# Shaping an antibody to a YCII-related domain-containing protein

The surface that this antibody covered was a helical stretch of a YCII-related domain-containing protein, together with a neighbouring strand and loop. It offered aliphatic side chains, an acidic group and a patch of positive charge.

The target sequence: MFVISLTYKKPLADVELHLAAHIAYLDAYYAKGVFIASGRKVPRTGGVIFAKAESRAVLEAILQQDPFYIEDVVEFDVVEFVPTKAAPGLEQLIEVL

The starting antibody Fv: VH: QVQLKESGPGLVAPSQSLSITCTVSGFSLTSYLVNWVRQPPGKGLEWLGMIDGLGYTAYNSALKSRLSISKDNSKSQVFLKMNSLHTDDTARYYCARSHSFILDYWGQGTTLTVSS VL: DIQMTQSPASLSASVGETVTITCRASGNIYDDLAWYQQKQGKSPQLLVYYADNLADGVPSRFSGSGSGTQYSLKINSLQPEDFGSYYCQHIDIYPYTFGGGTKLEIK

Folding the sequences together gives this model.
Amino acid sequence: MFVISLTYKKPLADVELHLAAHIAYLDAYYAKGVFIASGRKVPRTGGVIFAKAESRAVLEAILQQDPFYIEDVVEFDVVEFVPTKAAPGLEQLIEVL
Amino acid sequence: QVQLKESGPGLVAPSQSLSITCTVSGFSLTSYLVNWVRQPPGKGLEWLGMIDGLGYTAYNSALKSRLSISKDNSKSQVFLKMNSLHTDDTARYYCARSHSFILDYWGQGTTLTVSS
Amino acid sequence: DIQMTQSPASLSASVGETVTITCRASGNIYDDLAWYQQKQGKSPQLLVYYADNLADGVPSRFSGSGSGTQYSLKINSLQPEDFGSYYCQHIDIYPYTFGGGTKLEIK
Repeated sequence: MFVISLTYKKPLADVELHLAAHIAYLDAYYAKGVFIASGRKVPRTGGVIFAKAESRAVLEAILQQDPFYIEDVVEFDVVEFVPTKAAPGLEQLIEVL
Repeated sequence: QVQLKESGPGLVAPSQSLSITCTVSGFSLTSYLVNWVRQPPGKGLEWLGMIDGLGYTAYNSALKSRLSISKDNSKSQVFLKMNSLHTDDTARYYCARSHSFILDYWGQGTTLTVSS
Repeated sequence: DIQMTQSPASLSASVGETVTITCRASGNIYDDLAWYQQKQGKSPQLLVYYADNLADGVPSRFSGSGSGTQYSLKINSLQPEDFGSYYCQHIDIYPYTFGGGTKLEIK
């Protein structure tokens, strides 16, 4: 499982310009079961995505399709981890793809 | 100089459709978003929707089924369409530019009256 | 959707007084809030962005404050040119809803 930290490289004006396209991209990968959850950082400096993918290489190819990446609005920091515990009702996070 | 100017039909009958044009100058529609906001007489502001540089849109949830926003980048024009007009759609309609999510430049607005 | 509740709906005050207008959001908006002034017959104009930053050219007698769900616009030493309507707007997540407005009348 992966945690992806997106950090804005450009001002909020450029973020705003591409935000709707980025949301459409997220929705596509939610529908495919790759993205699990996502949200905006506090303060508004970027975002976070939780994802399941077969490998880091597969995930990075998916991340390169992000309009924010294409327009050089963000940089990614990717952490892979093995989920060993989850809250009641979230046990699916422990399951392997 | 950044400017936005709305133009529309002024008076429309109920059940017909509205089309309002926002003509912009001093900025490119590929570099900034344009928002639509309306104000019924004596009432507050209501956000209607926006269109971004790539043509993606977001709409007011209550009005989404009746709204359409489009643009022509080469003509520097943004279009608001609203179907199935009611008398309570009578309002002043504004277009406004966003910069960093903030509506920094507004048009003067155009009045729409929906009346039989 | 985030709902914005603005109060008071109308306010009457004398020149030189200090007034405060409040906005409450139905959920945390993380300081993603703007204030606009609308003088009668005119388009709205930006006063404050991101809760507490004055827009260029706005007099220092205006100030924004707040966090979480509670935000305020304060006008010190009220001037005749300050009459009109004031609106808050959240800019957290679409749709970017406005407060109901406050009409400020000068005595």

Antibody residues carry HC or LC, for heavy or light chain, and are numbered sequentially along each chain; all other residues are the target's. All structures and binding outcomes were computed, and none was measured. Each new design was made from the working design, the best so far, and compared with it.

## 1. HC phenylalanine 101 to leucine

We began in CDR-H3, changing HC phenylalanine 101 to leucine. This residue lay against Leu12, Glu16, Leu19 and Arg44, and its backbone hydrogen-bonded to Glu16.

Per the model, the change probably impaired recognition of the target, so it was dropped. The complex could not be placed reliably. Leucine may have been too small to span the gap between helix and loop.

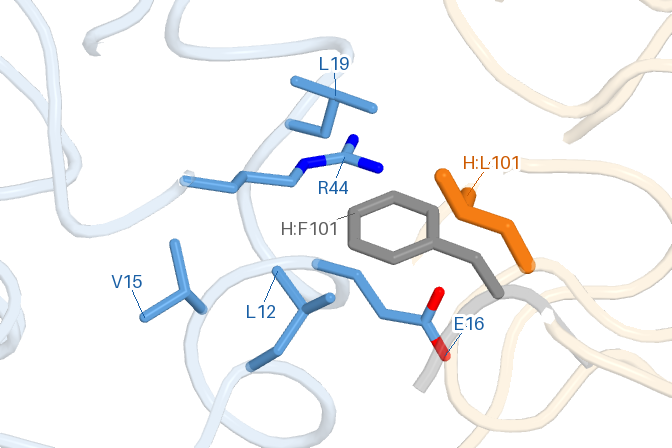
HC phenylalanine 101 to leucine near Leu12, Val15, Glu16, Leu19 and Arg44, with the old side chain gray, the new one orange and target residues blue. Dashes in these pictures mark polar contacts in a single prediction; the text goes by what most predictions agree on, which may be fewer bonds.

## 2. HC serine 100 to valine

Next door, HC serine 100 became valine. The serine hydrogen-bonded to the backbone of Ala13, while its own backbone bonded to Glu16.

The resulting complex was predicted to be no different in strength, and serine stayed. Valine kept the Glu16 bond and traded the Ala13 bond for nonpolar contact with Leu12 and Ala13, perhaps an even exchange. Elsewhere, CDR-H2 gained contact with Leu17 and His18, while HC His99 left Ala13 and HC Phe101 left Leu12.

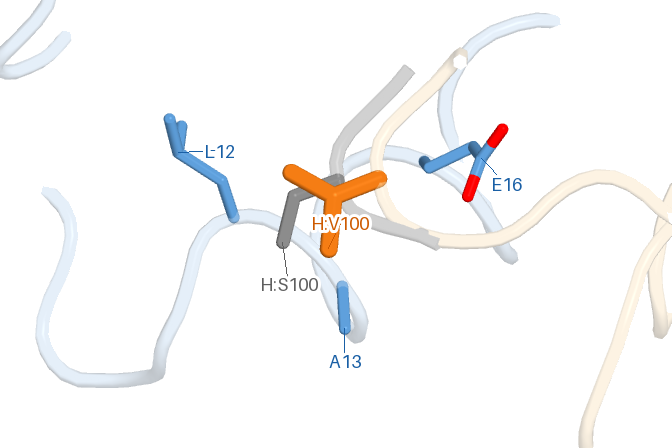
HC serine 100 to valine, with Leu12, Ala13 and Glu16.

## 3. HC leucine 33 to valine

In CDR-H1, HC leucine 33, which rested against Glu16 and Leu17, became valine.

After this change, the binder was predicted to bind tighter, and it became the working design. Valine touched only Glu16, and HC Phe101 lost Leu12. These losses do not explain the gain, though a shorter side chain may have eased crowding against the helix.

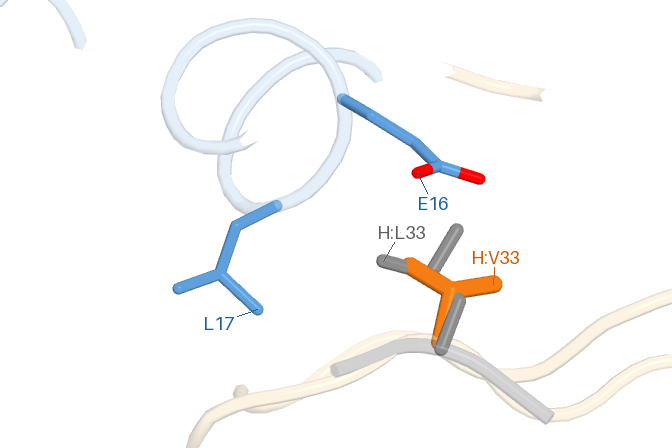
HC leucine 33 to valine, with Glu16 and Leu17.

## 4. HC phenylalanine 101 to asparagine

HC phenylalanine 101, now touching Val15, Glu16, Leu19 and Arg44, was changed to asparagine.

All told, this variant was predicted to bind far more weakly, and it was discarded. No dependable binding geometry emerged. A small polar amide was presumably a poor partner for the valine and leucine that the ring had covered.

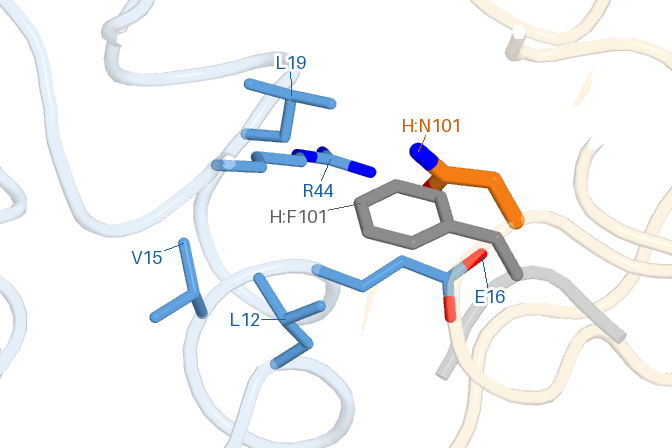
HC phenylalanine 101 to asparagine, with Leu12, Val15, Glu16, Leu19 and Arg44.

## 5. HC serine 98 to arginine

HC serine 98, in CDR-H3, hydrogen-bonded to Glu16. This design changed it to arginine.

With arginine there, predicted affinity fell sharply, so serine remained. The model could not settle on a bound arrangement. Arginine can pair with glutamate, but a site within a serine's reach of Glu16 probably had no room for it.

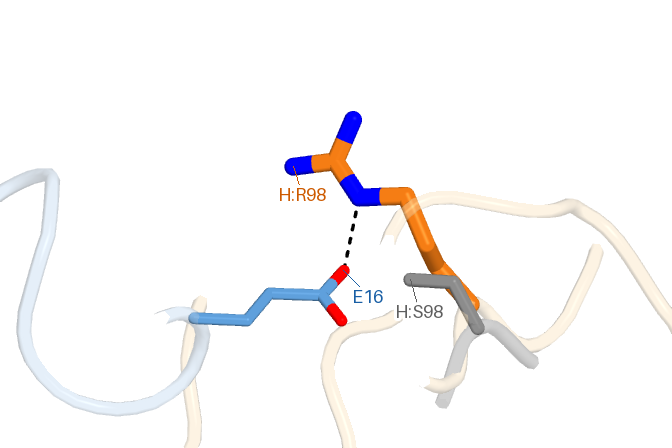
HC serine 98 to arginine, with Glu16.

## 6. HC phenylalanine 101 to threonine

We returned to the ring lying among Val15, Glu16, Leu19 and Arg44, changing HC phenylalanine 101 to threonine.

Following this change, the modelled complex was much less stable, and the design was set aside. Its placement was again uncertain. Short and partly polar, threonine probably left most of the ring's space unfilled.

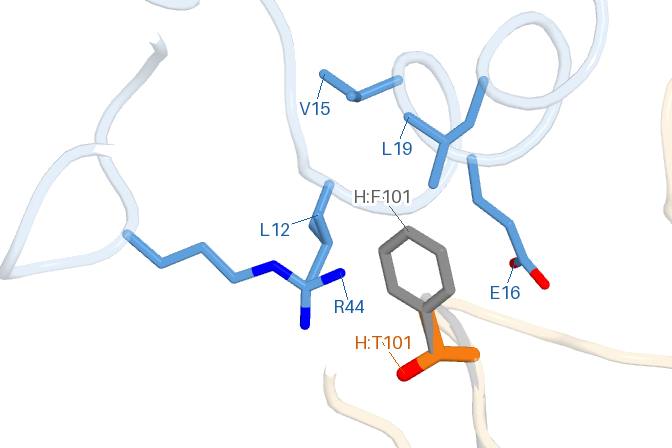
HC phenylalanine 101 to threonine, with Leu12, Val15, Glu16, Leu19 and Arg44.

## 7. HC alanine 58 to methionine

In CDR-H2, HC alanine 58 had no lasting contact with the target. It became methionine.

Per the model, this probably enhanced recognition, and methionine joined HC Val33 in the working design. It reached Ala20, and LC Tyr94 came to rest against Leu19. The long, flexible side chain plausibly extended the nonpolar contact along the helix.

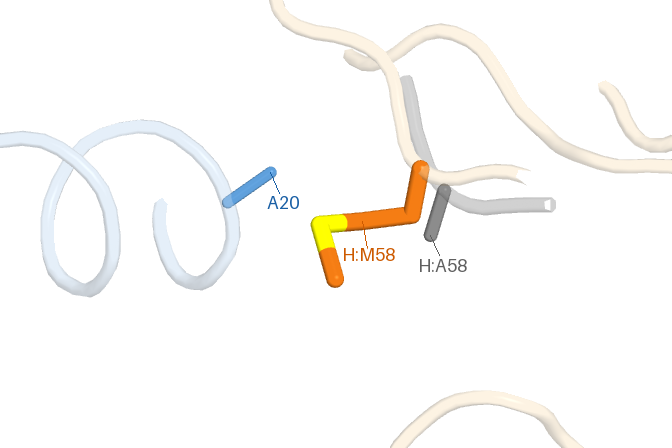
HC alanine 58 to methionine, with Ala20.

## 8. HC serine 100 to methionine and LC aspartate 32 to lysine

This design changed HC serine 100 to methionine and LC aspartate 32 to lysine. The serine touched Leu12 and bonded to Ala13 and Glu16; the aspartate, in CDR-L1, formed salt bridges with Arg40 and Arg44.

The complex was predicted to be far looser than with the working design, and neither change was kept. Methionine lost the Ala13 hydrogen bond, while lysine still touched Arg44 but made no salt bridges. HC Met58 also left Ala20, and LC Ile91 lost its backbone bond to Arg44. Charge repulsion and crowding were both plausible, and their effects could not be separated.

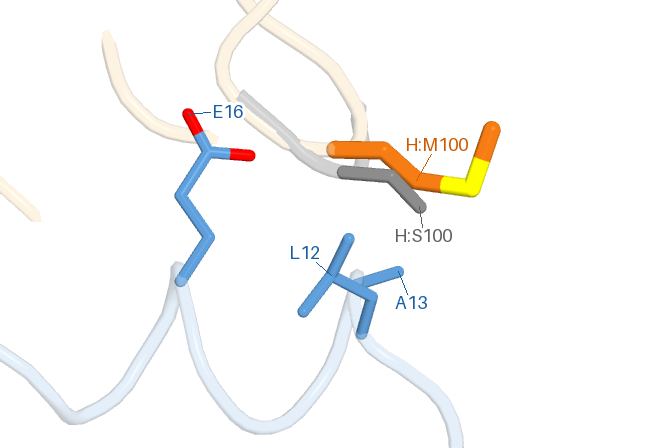
HC serine 100 to methionine, with Leu12, Ala13 and Glu16.

## 9. LC aspartate 92 to alanine

In CDR-L3, LC aspartate 92 held Arg40 through a salt bridge and a backbone hydrogen bond. It became alanine.

After the change, the binder was expected to bind as before, so the working design stood. The backbone bond survived, the salt bridge went, and LC Asp32 lay less snugly against Arg44. The bridge was apparently dispensable, perhaps because LC Asp32 still paired with Arg40.

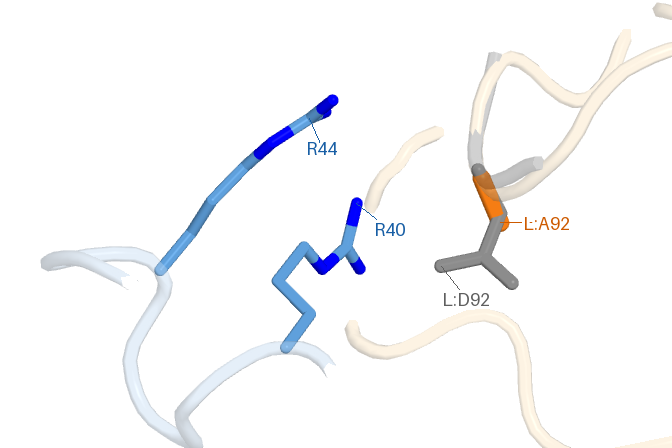
LC aspartate 92 to alanine, with Arg40 and Arg44.

## 10. HC serine 100 to leucine

HC serine 100, beside Leu12 and bonded to Ala13 and Glu16, was changed to leucine.

All told, the variant was expected to bind much more weakly, and it was dropped. Leucine touched Leu12 and Ala13 and kept the Glu16 bond, but lost the bond to Ala13. HC His99 slipped off Ala13, and LC Asp32 loosened against Arg44. Valine had given up the same hydrogen bond harmlessly in an earlier background, so leucine's greater bulk was the likelier problem.

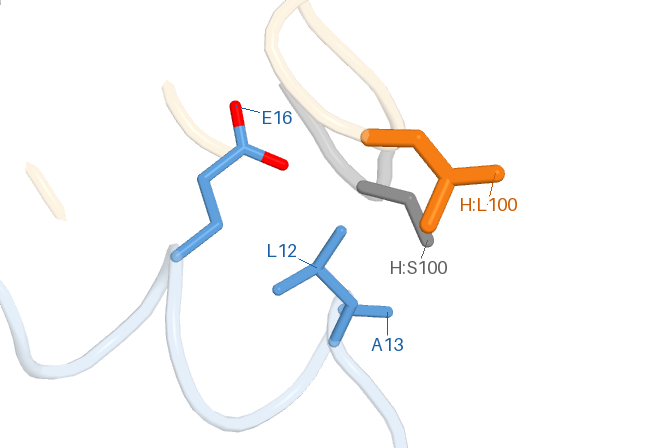
HC serine 100 to leucine, with Leu12, Ala13 and Glu16.

## 11. HC threonine 30 to valine

HC threonine 30, in CDR-H1, only grazed Leu17. It became valine.

With valine in place, computed affinity held steady, and threonine stayed. Valine brushed Leu17 just as lightly, so exchanging a hydroxyl for a methyl probably mattered little this far out.

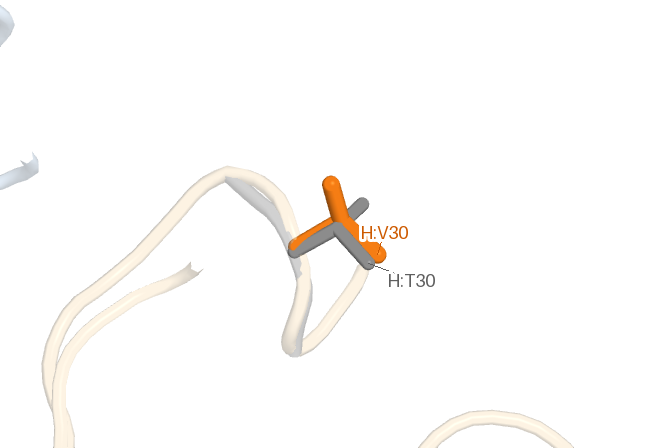
HC threonine 30 to valine, with no target residue near enough to be drawn.

## 12. LC tyrosine 50 to tryptophan

In CDR-L2, LC tyrosine 50 leaned on Leu12. This design changed it to tryptophan.

Following the change, the modelled complex was about equally stable, and tyrosine was retained. Tryptophan also met Leu12 and found no new partner, suggesting that either aromatic ring covered it adequately.

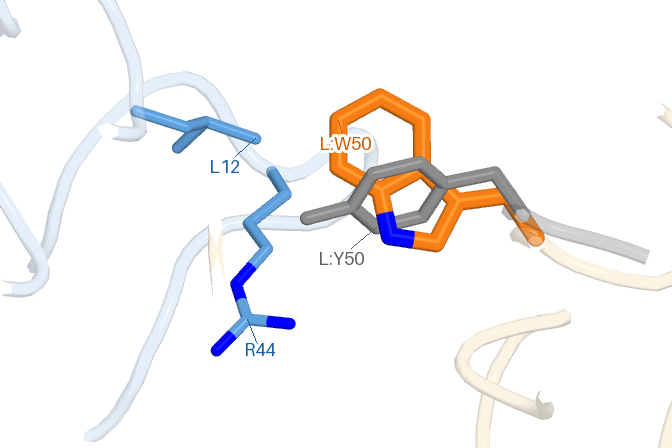
LC tyrosine 50 to tryptophan, with Leu12 and Arg44.

## 13. HC aspartate 52 to phenylalanine and HC serine 98 to histidine

Here HC aspartate 52 became phenylalanine and HC serine 98 became histidine. The aspartate, in CDR-H2, touched Leu17, and the serine bonded to Glu16.

Per the model, the pair probably impaired recognition severely, and both were discarded. No trustworthy complex was obtained. Either ring may have crowded the helix, but neither was tried alone.

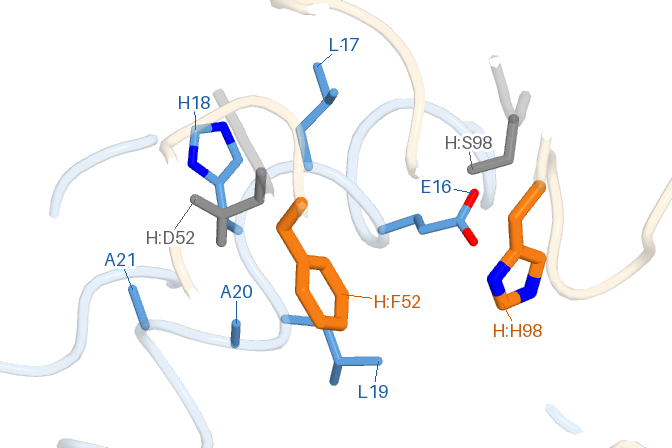
HC aspartate 52 to phenylalanine and HC serine 98 to histidine, with Glu16, Leu17, His18, Leu19, Ala20 and Ala21.

## 14. HC threonine 30 to arginine

HC threonine 30, at the fringe of Leu17, was changed to arginine.

The modelled complex was likely no tighter or looser, so the working design stood. Arginine also made only glancing contact with Leu17. Tolerance of both valine and a long, charged residue suggested that this position faced mostly solvent.

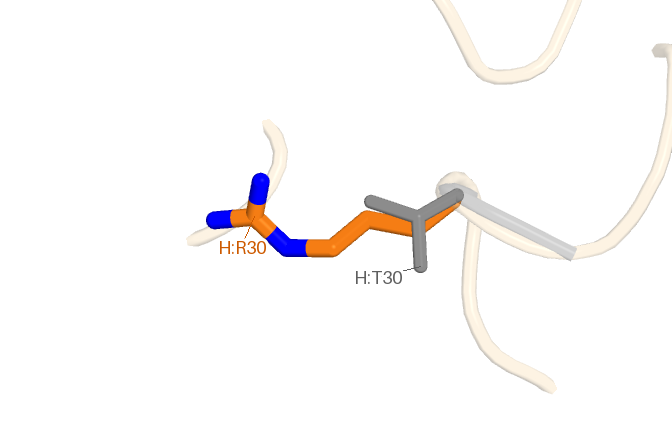
HC threonine 30 to arginine, with no target residue within drawing distance.

## 15. HC serine 98 to asparagine

HC serine 98, hydrogen-bonded to Glu16, became asparagine.

After this change, the binder was predicted to bind far more loosely, and serine was kept. Asparagine still bonded to Glu16 and also pressed against it, but HC His99 lost Ala13, and HC Ser100 lost both Leu12 and its Ala13 bond. Even modest extra bulk seemed to displace the loop, so preserving a hydrogen bond was not enough.

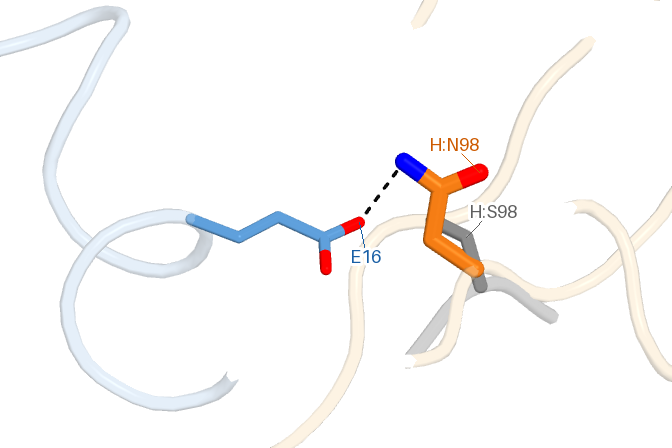
HC serine 98 to asparagine, with Glu16.

## 16. HC phenylalanine 101 to leucine and LC tyrosine 94 to tryptophan

This design changed HC phenylalanine 101 to leucine and LC tyrosine 94 to tryptophan. The phenylalanine touched Leu12, Val15, Glu16, Leu19 and Arg44; the tyrosine, in CDR-L3, touched Leu19.

All told, the variant was predicted to bind more weakly, and it was not adopted. Leucine retained only Leu12 and Glu16, and tryptophan made no consistent contact, so both let go of Leu19. LC Asp92 gained a backbone bond to Arg44, while LC Asp32 loosened there. Leucine alone had been unfavorable earlier and could account for the decline, leaving tryptophan's share unclear.

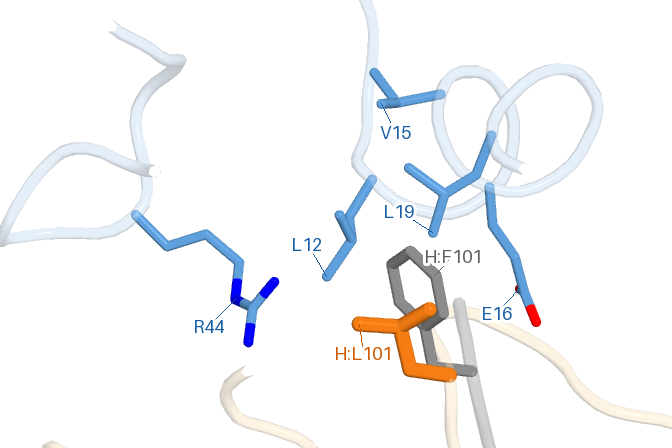
HC phenylalanine 101 to leucine, with Leu12, Val15, Glu16, Leu19 and Arg44.

## 17. HC leucine 54 to glycine and LC aspartate 92 to alanine

Here HC leucine 54 became glycine and LC aspartate 92 became alanine. The leucine, in CDR-H2, touched His18; the aspartate held Arg40 by salt bridge and backbone bond.

With both changes, predicted affinity rose, and this became the working design. Glycine made no steady contact, alanine kept only the backbone bond, and LC Asp32 again loosened against Arg44. Since alanine alone had been neutral, glycine probably contributed the gain, alone or in combination. The contacts do not explain it, though glycine may have let the loop relax.

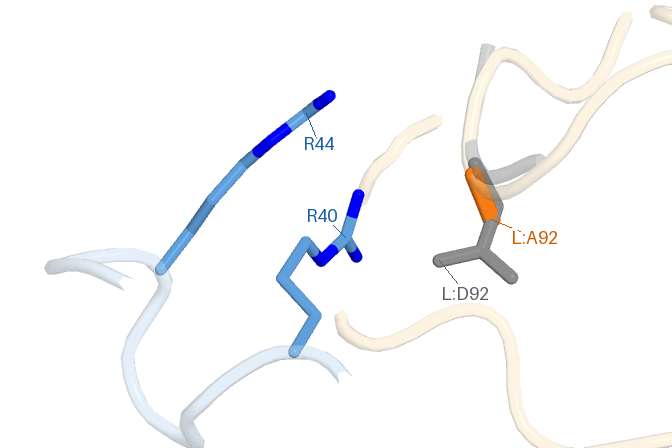
LC aspartate 92 to alanine, with Arg40 and Arg44.

## What this target wants

That last design was the best overall, carrying HC Val33, HC Gly54, HC Met58 and LC Ala92. It was predicted to bind far better than the start, with moderate confidence in its interface.

The final sequence: VH: QVQLKESGPGLVAPSQSLSITCTVSGFSLTSYVVNWVRQPPGKGLEWLGMIDGGGYTMYNSALKSRLSISKDNSKSQVFLKMNSLHTDDTARYYCARSHSFILDYWGQGTTLTVSS VL: DIQMTQSPASLSASVGETVTITCRASGNIYDDLAWYQQKQGKSPQLLVYYADNLADGVPSRFSGSGSGTQYSLKINSLQPEDFGSYYCQHIAIYPYTFGGGTKLEIK

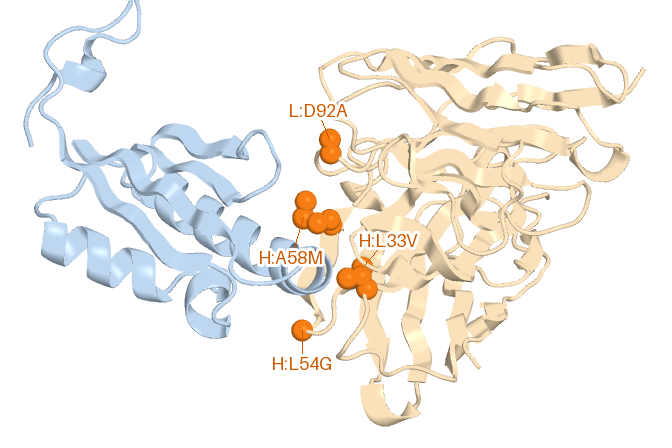
The whole final complex, with the target pale blue, the binder pale orange and side chains that differ from the start as orange spheres.

The predictions favored a close-fitting CDR-H3 around Glu16: a small hydrogen-bonding serine at HC 98, a compact serine or valine at HC 100, and a large aromatic phenylalanine at HC 101, spanning the helix and Arg44.

Around that core, they favored valine at HC 33, glycine at HC 54 alongside LC Ala92, and methionine at HC 58, although its Ala20 contact was not evident in the final model. Aromatic residues covered the rim, with HC Tyr56 on Ala20, Ala21 and Ala24, LC Tyr30 on Val42, LC Tyr50 on Leu12 and LC Tyr94 on Leu19. LC Asp32 paired with Arg40 and Arg44, while LC 91 and 92 held them through the backbone. HC 30 was permissive.

The predictions argued against enlarging HC 98, lengthening HC 100, replacing the HC 101 ring with smaller or polar groups and, less certainly, putting positive charge at LC 32.